Biochemist: Which surface does this antibody Fv cover on its target, a DUF4406 domain-containing protein from Bacillota?

Target: MKVYLAGKITGDPNYREKFAAAVKKLEERAGVTVISPAVTPEGLKKADYMRICFAMLESADAAVFLPDWEDSPGAQLEKHWCEYVGKKMVFLMEGAE

Starting Fv: VH: EVQLVQSGAEVKKPGSSVKVSCKASGYTFTDYAMHWVRQAPGQGLEWIGEILPVLEVYKYNQKFKDRATLTVDKSTSTAYMELSSLRSEDTAVYYCARLLVGYNYYVLDVWGQGTLVTVSS VL: DIQMTQSPSSVSASVGDRVTITCKASQSVGGFLAWYQQKPGKSPKLLIYKGNNRASGVPSRFSDSGSGTDFTLTISSLQPEDFATYFCQQSRHPPFTFGGGTKVEIK

Predicted starting complex, target first:
């Protein structure tokens, strides 16, 4: 099962550690592969960043939203897209296991 | 029509365990988190925890972390809550409820009918 | 844990009265607050959330207001079917704590 990880990157100085920790926890589950936007280069225009992230999202079987997703305009767009196209969504709670 | 149908009332002795079932119908079970909430007689509501069926991700209220176990059976669209080492203060009605997520809201939009668990010697 | 302080614990009112119930969080929950109605012997039912989002079938006499720590549920003209217990719940930070409830009774 492939999952795309959506959450706040812009404005979070610790986003790399946050996404890496979430990837580690999710990949502890057998047969789960995480596609993380945190590997995307910095300094991209918003539109280029979103184009890349939508390609990652569409490659996944489900989108997994970090607890801070509502503070991220990009994650909000990804949620709206998932609703429109019917992609499965999962919303993580703080400290979920 | 979205429905959550829970297992029947149970009478238990202190120190035993109880497992309450919650069968979902009328929606895609794996699309929504399931919550568990209890209500002692004449008292308020207490959150037990959450399970997300698709990845079986869970979160417990710290009060219950060593006694509560949330599980799902995706093939039957059924959620389970098991509570061990029962005490008389665990006497309550136990509810399952579905979480609806939107922008700036997380709400329990559909509730099961409740399962009375009575713990007495 | 975020403590939810709900007041009053009960209110006696007549049909047609305006009823106001308050809920205070021990720290900010933003807009992550919902109100539930519970009639005797029944499950809680989602009522209203995020300022003016009424659940299906909830009449317009129910409204909510507030953000951060201070929230209000208002019933503009009480009807016989509104005699019940009302609970607030915060959903910003787990555990998702409830207020102690407000019983609305016939005067």
């Amino acid at each position: 099962m492939k999952v795309y990880l959506a959450g706040k990157i812009t404005g979070d100085p610790n986003y790399r550690e946050k996404f890496a920790a979430a990837v580690k926890k999710l990949e502890e589950r057998a047969g789960v592969t995480v596609i993380s936007p945190a590997v995307t280069p910095e300094g991209l225009k918003k539109a280029d960043y979103m184009r890349i992230c939508f390609a990652m999202l569409e490659s996944a079987d489900a989108a997994v939203f970090l607890p801070d997703w509502e503070d991220s305009p990009g994650a909000q767009l990804e949620k709206h897209w998932c609703e429109y196209v019917g992609k499965k969504m999962v919303f993580l709670m703080e400290g979920a296991e | 029509e979205v429905q959550l149908v829970q297992s029947g009332a149970e009478v238990k002795k202190p120190g035993s365990s109880v497992k309450v079932s919650c069968k979902a119908s009328g929606y895609t079970f794996t699309d929504y988190a399931m919550h568990w909430v209890r209500q002692a007689p004449g008292q308020g509501l207490e959150w037990i925890g959450e399970i997300l069926p698709v990845l079986e991700v869970y979160k417990y209220n710290q009060k219950f972390k060593d006694r509560a176990t949330l599980t799902v059976d995706k093939s039957t669209s059924t959620a389970y809550m098991e509570l061990s080492s029962l005490r008389s203060e665990d006497t309550a009605v136990y509810y399952c409820a579905r979480l609806l997520v939107g922008y700036n809201y997380y709400v329990l939009d559909v509730w099961g009918q409740g399962t009375l668990v009575t713990v007495s010697s | 844990d975020i403590q939810m302080t709900q007041s009053p614990s009960s209110v006696s009112a007549s049909v047609g009265d305006r009823v106001t119930i308050t809920c205070k969080a021990s720290q900010s929950v933003g807009g992550f607050l919902a109100w539930y109605q519970q009639k005797p012997g029944k499950s809680p039912k989602l009522l209203i959330y995020k300022g003016n989002n009424r659940a299906s079938g909830v009449p317009s006499r129910f409204s909510d207001s507030g953000s951060g720590t201070d929230f209000t549920l208002t019933i503009s003209s009480l009807q016989p079917e509104d005699f019940a217990t009302y609970f607030c719940q915060q959903s910003r930070h787990p555990p998702f704590t409830f207020g102690g409830g407000t019983k609305v009774e016939i005067k």

Structural biologist: It covers the target's last strand and tail, from Lys88 to Glu97, a helical patch around Trp69, Glu70 and Gln76, and an edge at Met1 and Arg29. I label antibody residues heavy or light and number them sequentially along each chain. All the structures and binding outcomes here are computed, not measured.

Biochemist: Call the best design at any point the parent. What does heavy p.Gly102Ser do?

Structural biologist: Predicted affinity falls sharply. The CDR-H3 glycine only grazes target Trp69, Glu70 and Lys79, but with serine the complex cannot be placed reliably. Perhaps the loop needs glycine's small size or backbone freedom.

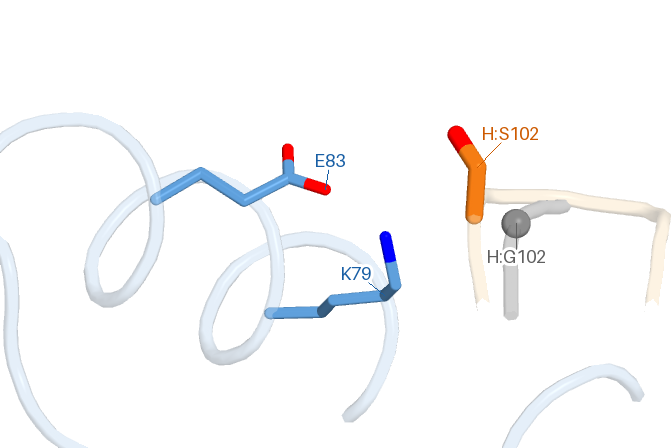
Heavy p.Gly102Ser near target Lys79 and Glu83, with the old side chain gray, the new one orange and target residues blue. Each close-up shows one of several predicted models, with close polar atoms joined by dashes; a bond that most other predictions lack is treated as absent in the text.

Biochemist: And its neighbor, heavy p.Tyr103Phe?

Structural biologist: Predicted affinity holds level, so the parent stays. Tyrosine rests against target Glu70 and Gln76; phenylalanine does too, and adds Trp69. The hydroxyl seems dispensable.

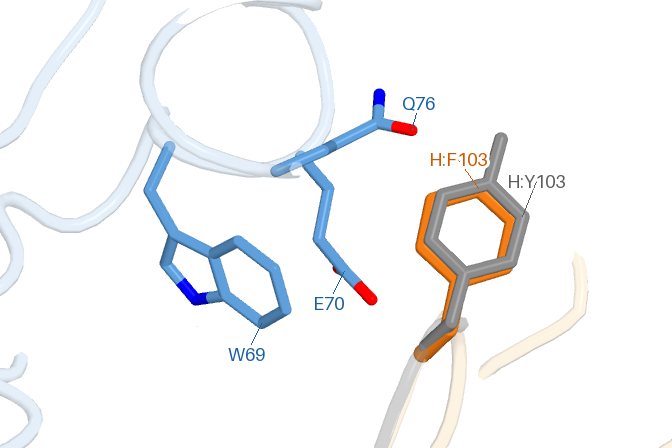
Heavy p.Tyr103Phe beside target Trp69, Glu70 and Gln76.

Biochemist: What about heavy p.Lys59Arg, p.Tyr103Arg and p.Tyr106Arg together?

Structural biologist: A large predicted loss. In the parent, heavy Lys59 lies against target Met93 and Gly95, heavy Tyr103 against target Glu70 and Gln76, and heavy Tyr106 hydrogen-bonds to target Trp69. The mutant has no dependable binding arrangement. Trading aromatic rings for charges may be costly, but no single mutation can be blamed.

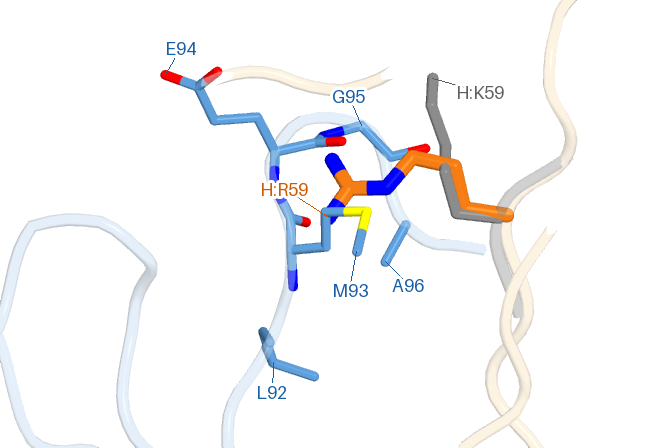
Heavy p.Lys59Arg, overlaid on the parent's pose, with target Leu92 through Ala96.

Biochemist: In CDR-L1, how does light p.Phe32Arg fare?

Structural biologist: Predicted affinity rises, and this design becomes the parent. Phenylalanine simply leans on target Glu70, whereas arginine forms a salt bridge with it. A positive charge probably suits that carboxylate better than a nonpolar ring does.

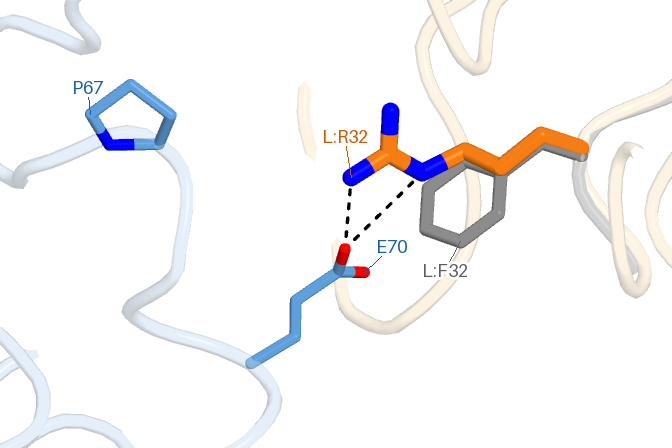
Light p.Phe32Arg with target Pro67 and Glu70.

Biochemist: What happens with heavy p.Leu55Phe, in CDR-H2?

Structural biologist: There is little predicted change, and leucine stays. Both residues hydrogen-bond through their backbone to target Arg29, and the ring adds packing against target Val3, Leu26, Val32, Val64 and Val90. However, heavy Val54 loses target Lys88 and heavy Val57 loses target Leu92, which may cancel the benefit.

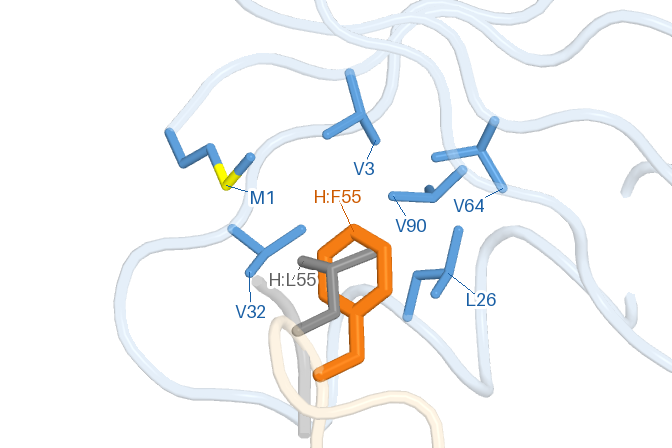
Heavy p.Leu55Phe among target Met1, Val3, Leu26, Val32, Val64 and Val90.

Biochemist: And light p.Pro94Gln, in CDR-L3?

Structural biologist: Predicted affinity falls steeply. Proline sits against target Met93 and Glu94, while glutamine leaves the docking uncertain. A flexible polar side chain may be a poor partner for the methionine.

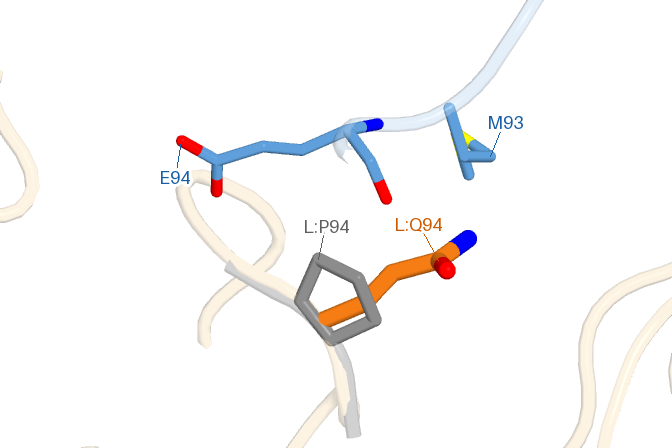
Light p.Pro94Gln beside target Met93 and Glu94.

Biochemist: What does light p.Arg92Lys do in the same loop?

Structural biologist: It leaves predicted affinity about where it is, so arginine remains. In this parent the arginine only brushes target Glu94, and lysine keeps the charge without finding a lasting partner. There seems little to lose.

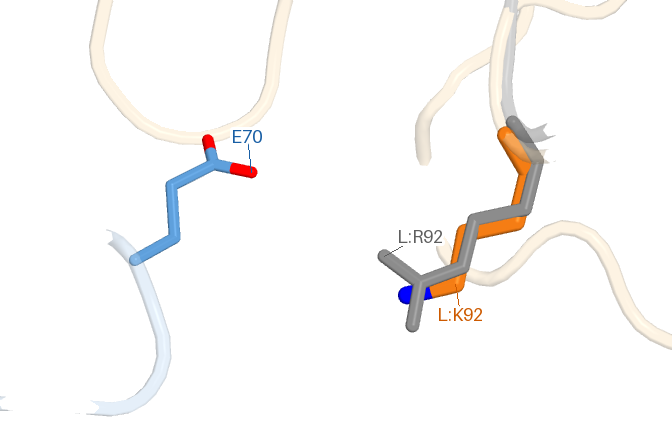
Light p.Arg92Lys with target Glu70.

Biochemist: Back in CDR-H2, what about heavy p.Tyr58Ala?

Structural biologist: That is a predicted loss. Tyrosine lies along target Glu97, and their backbones share a hydrogen bond; alanine hardly reaches it. Heavy Val57 also trades target Leu92 and Ala96 for Arg29, while heavy Lys59 gains a bond to the target Gly95 backbone. The ring may help hold the tail in position for backbone pairing.

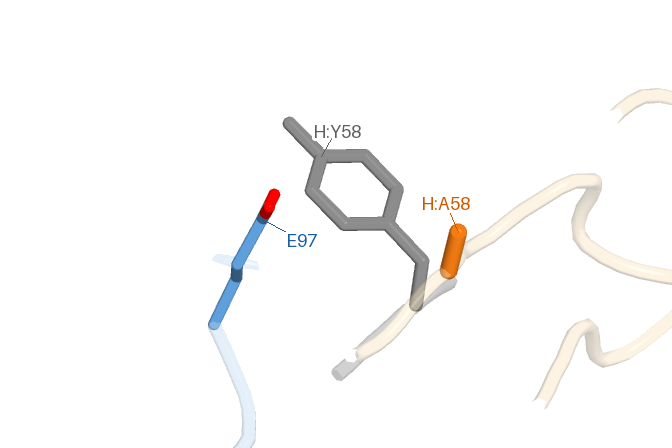
Heavy p.Tyr58Ala beside target Glu97.

Biochemist: How does light p.Pro94Asn compare with the parent?

Structural biologist: Predicted affinity falls. Asparagine hydrogen-bonds to the backbone of target Glu94 but gives up proline's packing against Met93 and Glu94. Heavy Lys59 also leaves target Met93, and light His93 loses its bond to target Glu94. The new polar contact apparently cannot repay those losses.

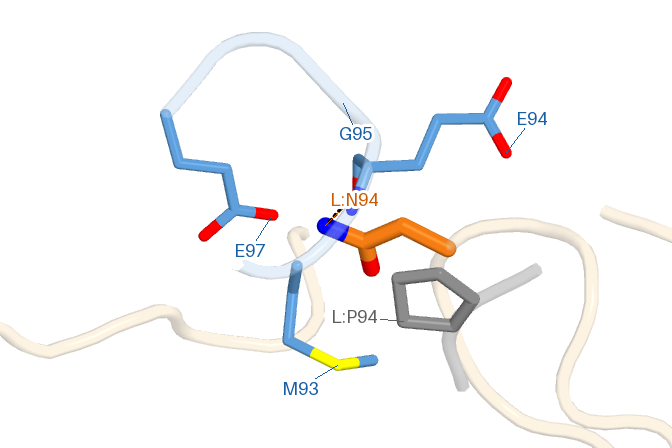
Light p.Pro94Asn with target Met93, Glu94, Gly95 and Glu97.

Biochemist: And light p.His93Asp?

Structural biologist: The result is a predicted loss. Histidine hydrogen-bonds to target Glu94, whereas aspartate makes no stable contact, and light Pro94 comes away from that glutamate too. Repulsion between the acids is a plausible cause.

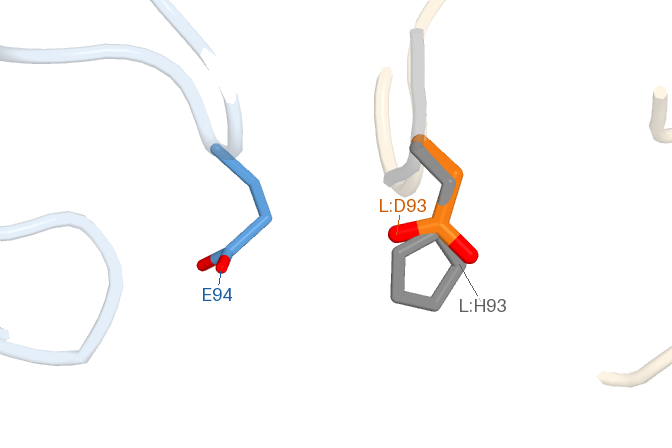
Light p.His93Asp near target Glu94.

Biochemist: In CDR-H3, what follows from heavy p.Asn104Gly?

Structural biologist: A predicted gain, making this the new parent. The backbone hydrogen bond to target Glu70 survives without the side chain. The difference appears next door: heavy Tyr103 leaves target Glu70, settles against Trp69 and Lys79, and bonds to the His80 backbone. Glycine may let the loop seat itself better on the helical patch.

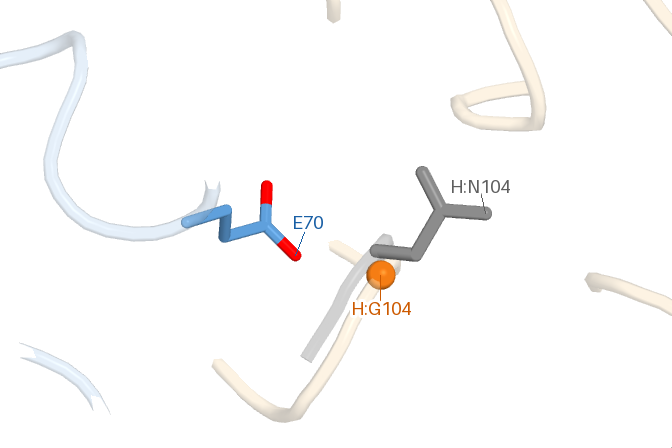
Heavy p.Asn104Gly beside target Glu70.

Biochemist: What about combining heavy p.Leu52Trp with light p.Arg32Lys and p.Pro94Ile?

Structural biologist: Predicted affinity rises, and all three mutations pass into the parent. At heavy 52, leucine meets target Val90 and Leu92, while tryptophan spreads along the strand over Met89, Val90 and Phe91. Light Lys32 preserves the salt bridge to target Glu70. Light Ile94 keeps proline's contact with target Met93, reaches Gly95 and pairs backbone to backbone with Glu94. Unlike proline it has a backbone NH to donate, and unlike glutamine or asparagine its side chain is nonpolar.

Elsewhere, the backbone of heavy Val101 gains a bond to target Lys79. There are apparent costs: heavy Trp47 loses target Met93, heavy Val54 loses target Met1 and Val90, and heavy Lys59 approaches the like charge of target Lys25. The credit belongs to the combination, since no design separates its parts.

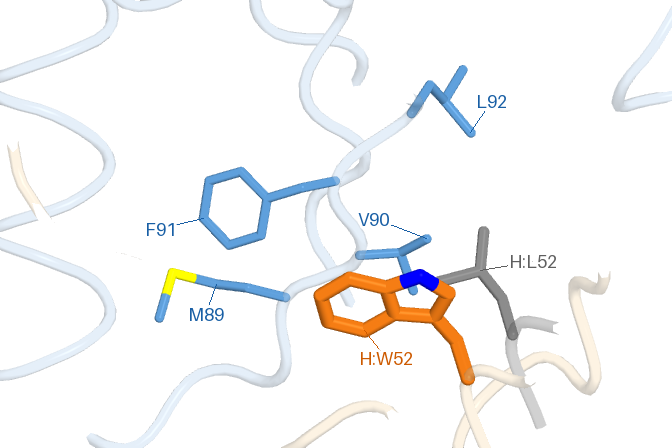
Heavy p.Leu52Trp with target Met89, Val90, Phe91 and Leu92.

Biochemist: How does light p.Ser91Trp turn out?

Structural biologist: It brings a large predicted loss. This CDR-L3 serine has no consistent target contact, and tryptophan merely skims target Met93. Heavy Tyr106 gains target Phe91, but heavy Leu55 loses its bond to target Arg29, and heavy Tyr103 loses target Lys79 and His80. Such scattered changes suggest that the bulk disturbs how the loops sit.

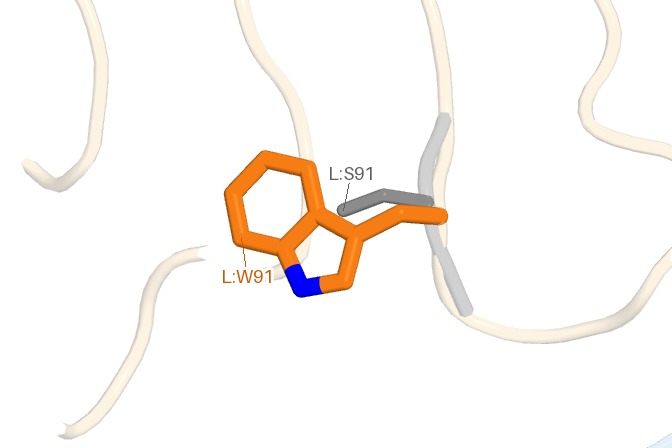
Light p.Ser91Trp, with no target residue close enough to draw.

Biochemist: And heavy p.Asp31Glu, p.Glu50Val and p.Tyr103Thr in one design?

Structural biologist: Predicted affinity falls. In CDR-H1, heavy Asp31 forms a salt bridge with target Lys88, which the longer glutamate only grazes, and heavy Thr30 loses its bond to that lysine. Valine gives up the contact of heavy Glu50 with target Met93. Threonine scarcely meets the helical patch where tyrosine covers target Trp69, Gln76 and Lys79. Any of these could contribute.

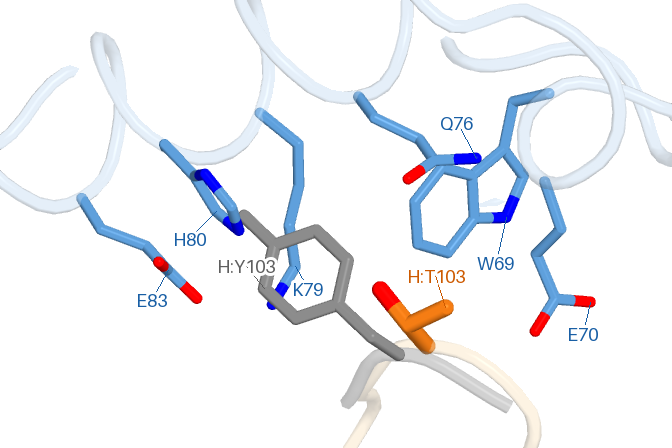
Heavy p.Tyr103Thr with target Trp69, Glu70, Gln76, Lys79, His80 and Glu83.

Biochemist: What does heavy p.Tyr103Phe do in the current parent?

Structural biologist: Predicted affinity is essentially unchanged, and tyrosine stays. Here tyrosine hydrogen-bonds to the backbones of target Gln76 and His80. Phenylalanine loses those bonds but still covers target Trp69, Gln76 and Lys79, and lies against His80. Packing seems to matter more than the hydroxyl.

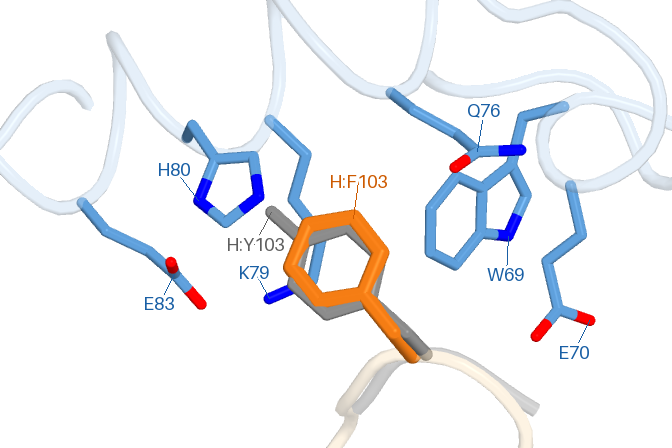
Heavy p.Tyr103Phe among target Trp69, Gln76, Lys79 and His80.

Biochemist: And heavy p.Tyr103Ile?

Structural biologist: No appreciable predicted gain or loss, so the parent stands. Isoleucine retains target Trp69 and Gln76 but lacks tyrosine's Lys79 contact and hydrogen bonds, while light His93 and Ile94 rearrange along the target's tail. A sizeable hydrophobic side chain appears sufficient, even without a ring.

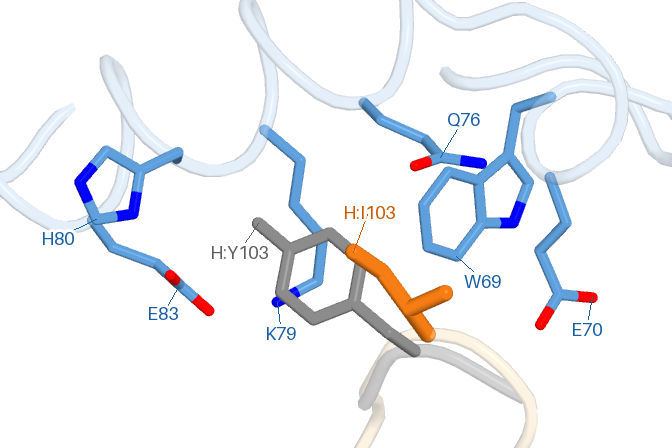
Heavy p.Tyr103Ile near target Trp69, Gln76, Lys79 and His80.

Biochemist: What about heavy p.Glu56Thr, in CDR-H2?

Structural biologist: The prediction is neutral, and the mutation is not kept. Either residue only brushes target Arg29. Heavy Lys59 is no longer close to target Lys25, but heavy Thr30 loses its packing against target Lys88. These shifts may be minor or may offset each other.

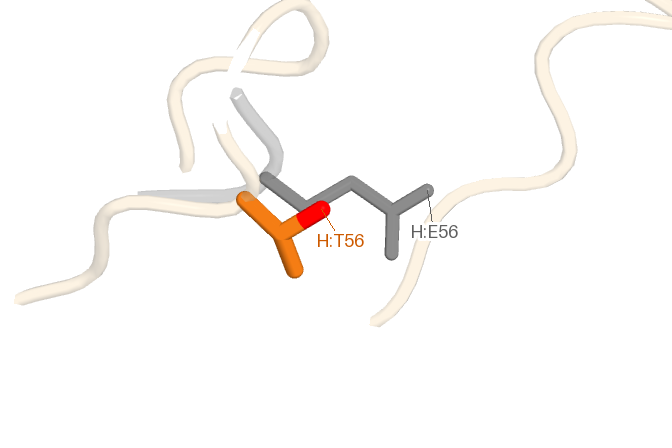
Heavy p.Glu56Thr, with no target residue near enough to be shown.

Biochemist: Which design is best overall?

Structural biologist: The one carrying heavy p.Leu52Trp and p.Asn104Gly with light p.Phe32Lys and p.Pro94Ile, relative to the start. It shows a large predicted gain over the starting Fv, with a confidently modelled interface.

Its sequence is: VH: EVQLVQSGAEVKKPGSSVKVSCKASGYTFTDYAMHWVRQAPGQGLEWIGEIWPVLEVYKYNQKFKDRATLTVDKSTSTAYMELSSLRSEDTAVYYCARLLVGYGYYVLDVWGQGTLVTVSS VL: DIQMTQSPSSVSASVGDRVTITCKASQSVGGKLAWYQQKPGKSPKLLIYKGNNRASGVPSRFSDSGSGTDFTLTISSLQPEDFATYFCQQSRHIPFTFGGGTKVEIK

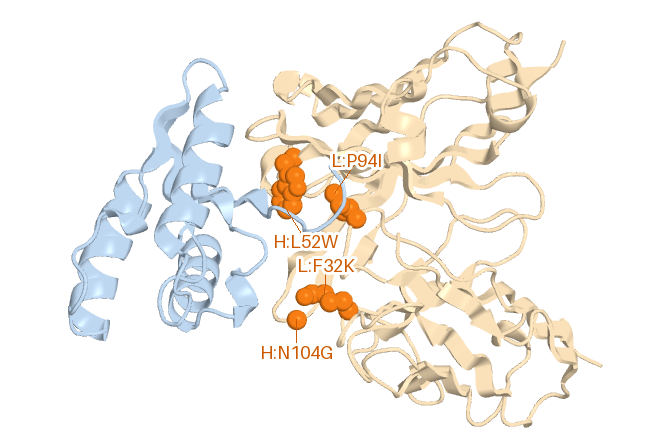
The whole final complex, with the target pale blue, the binder pale orange and side chains that differ from the start as orange spheres.

Biochemist: So what does this target want from a binder?

Structural biologist: At the helical patch, the predictions favor a positive side chain at light 32 for target Glu70, and a substantial hydrophobic one at heavy 103 for target Trp69 and Gln76: tyrosine, phenylalanine or isoleucine. They favor glycine on either side, at heavy 102 and 104.

Along the target's strand and tail, the best design places heavy Trp52 over target Met89 to Phe91 and nonpolar light Ile94 against target Met93, though those mutations are supported only as part of a group. It keeps heavy Thr30 and Asp31 as polar partners for target Lys88. The predictions also prefer tyrosine to alanine at heavy 58.

They argue against an acid at light 93, polar amides at light 94, tryptophan's bulk at light 91, and the combined arginines at heavy 59, 103 and 106. Extra packing alone, as with phenylalanine at heavy 55, need not raise predicted affinity, so each mutation is best judged together with what its neighbors gain and lose.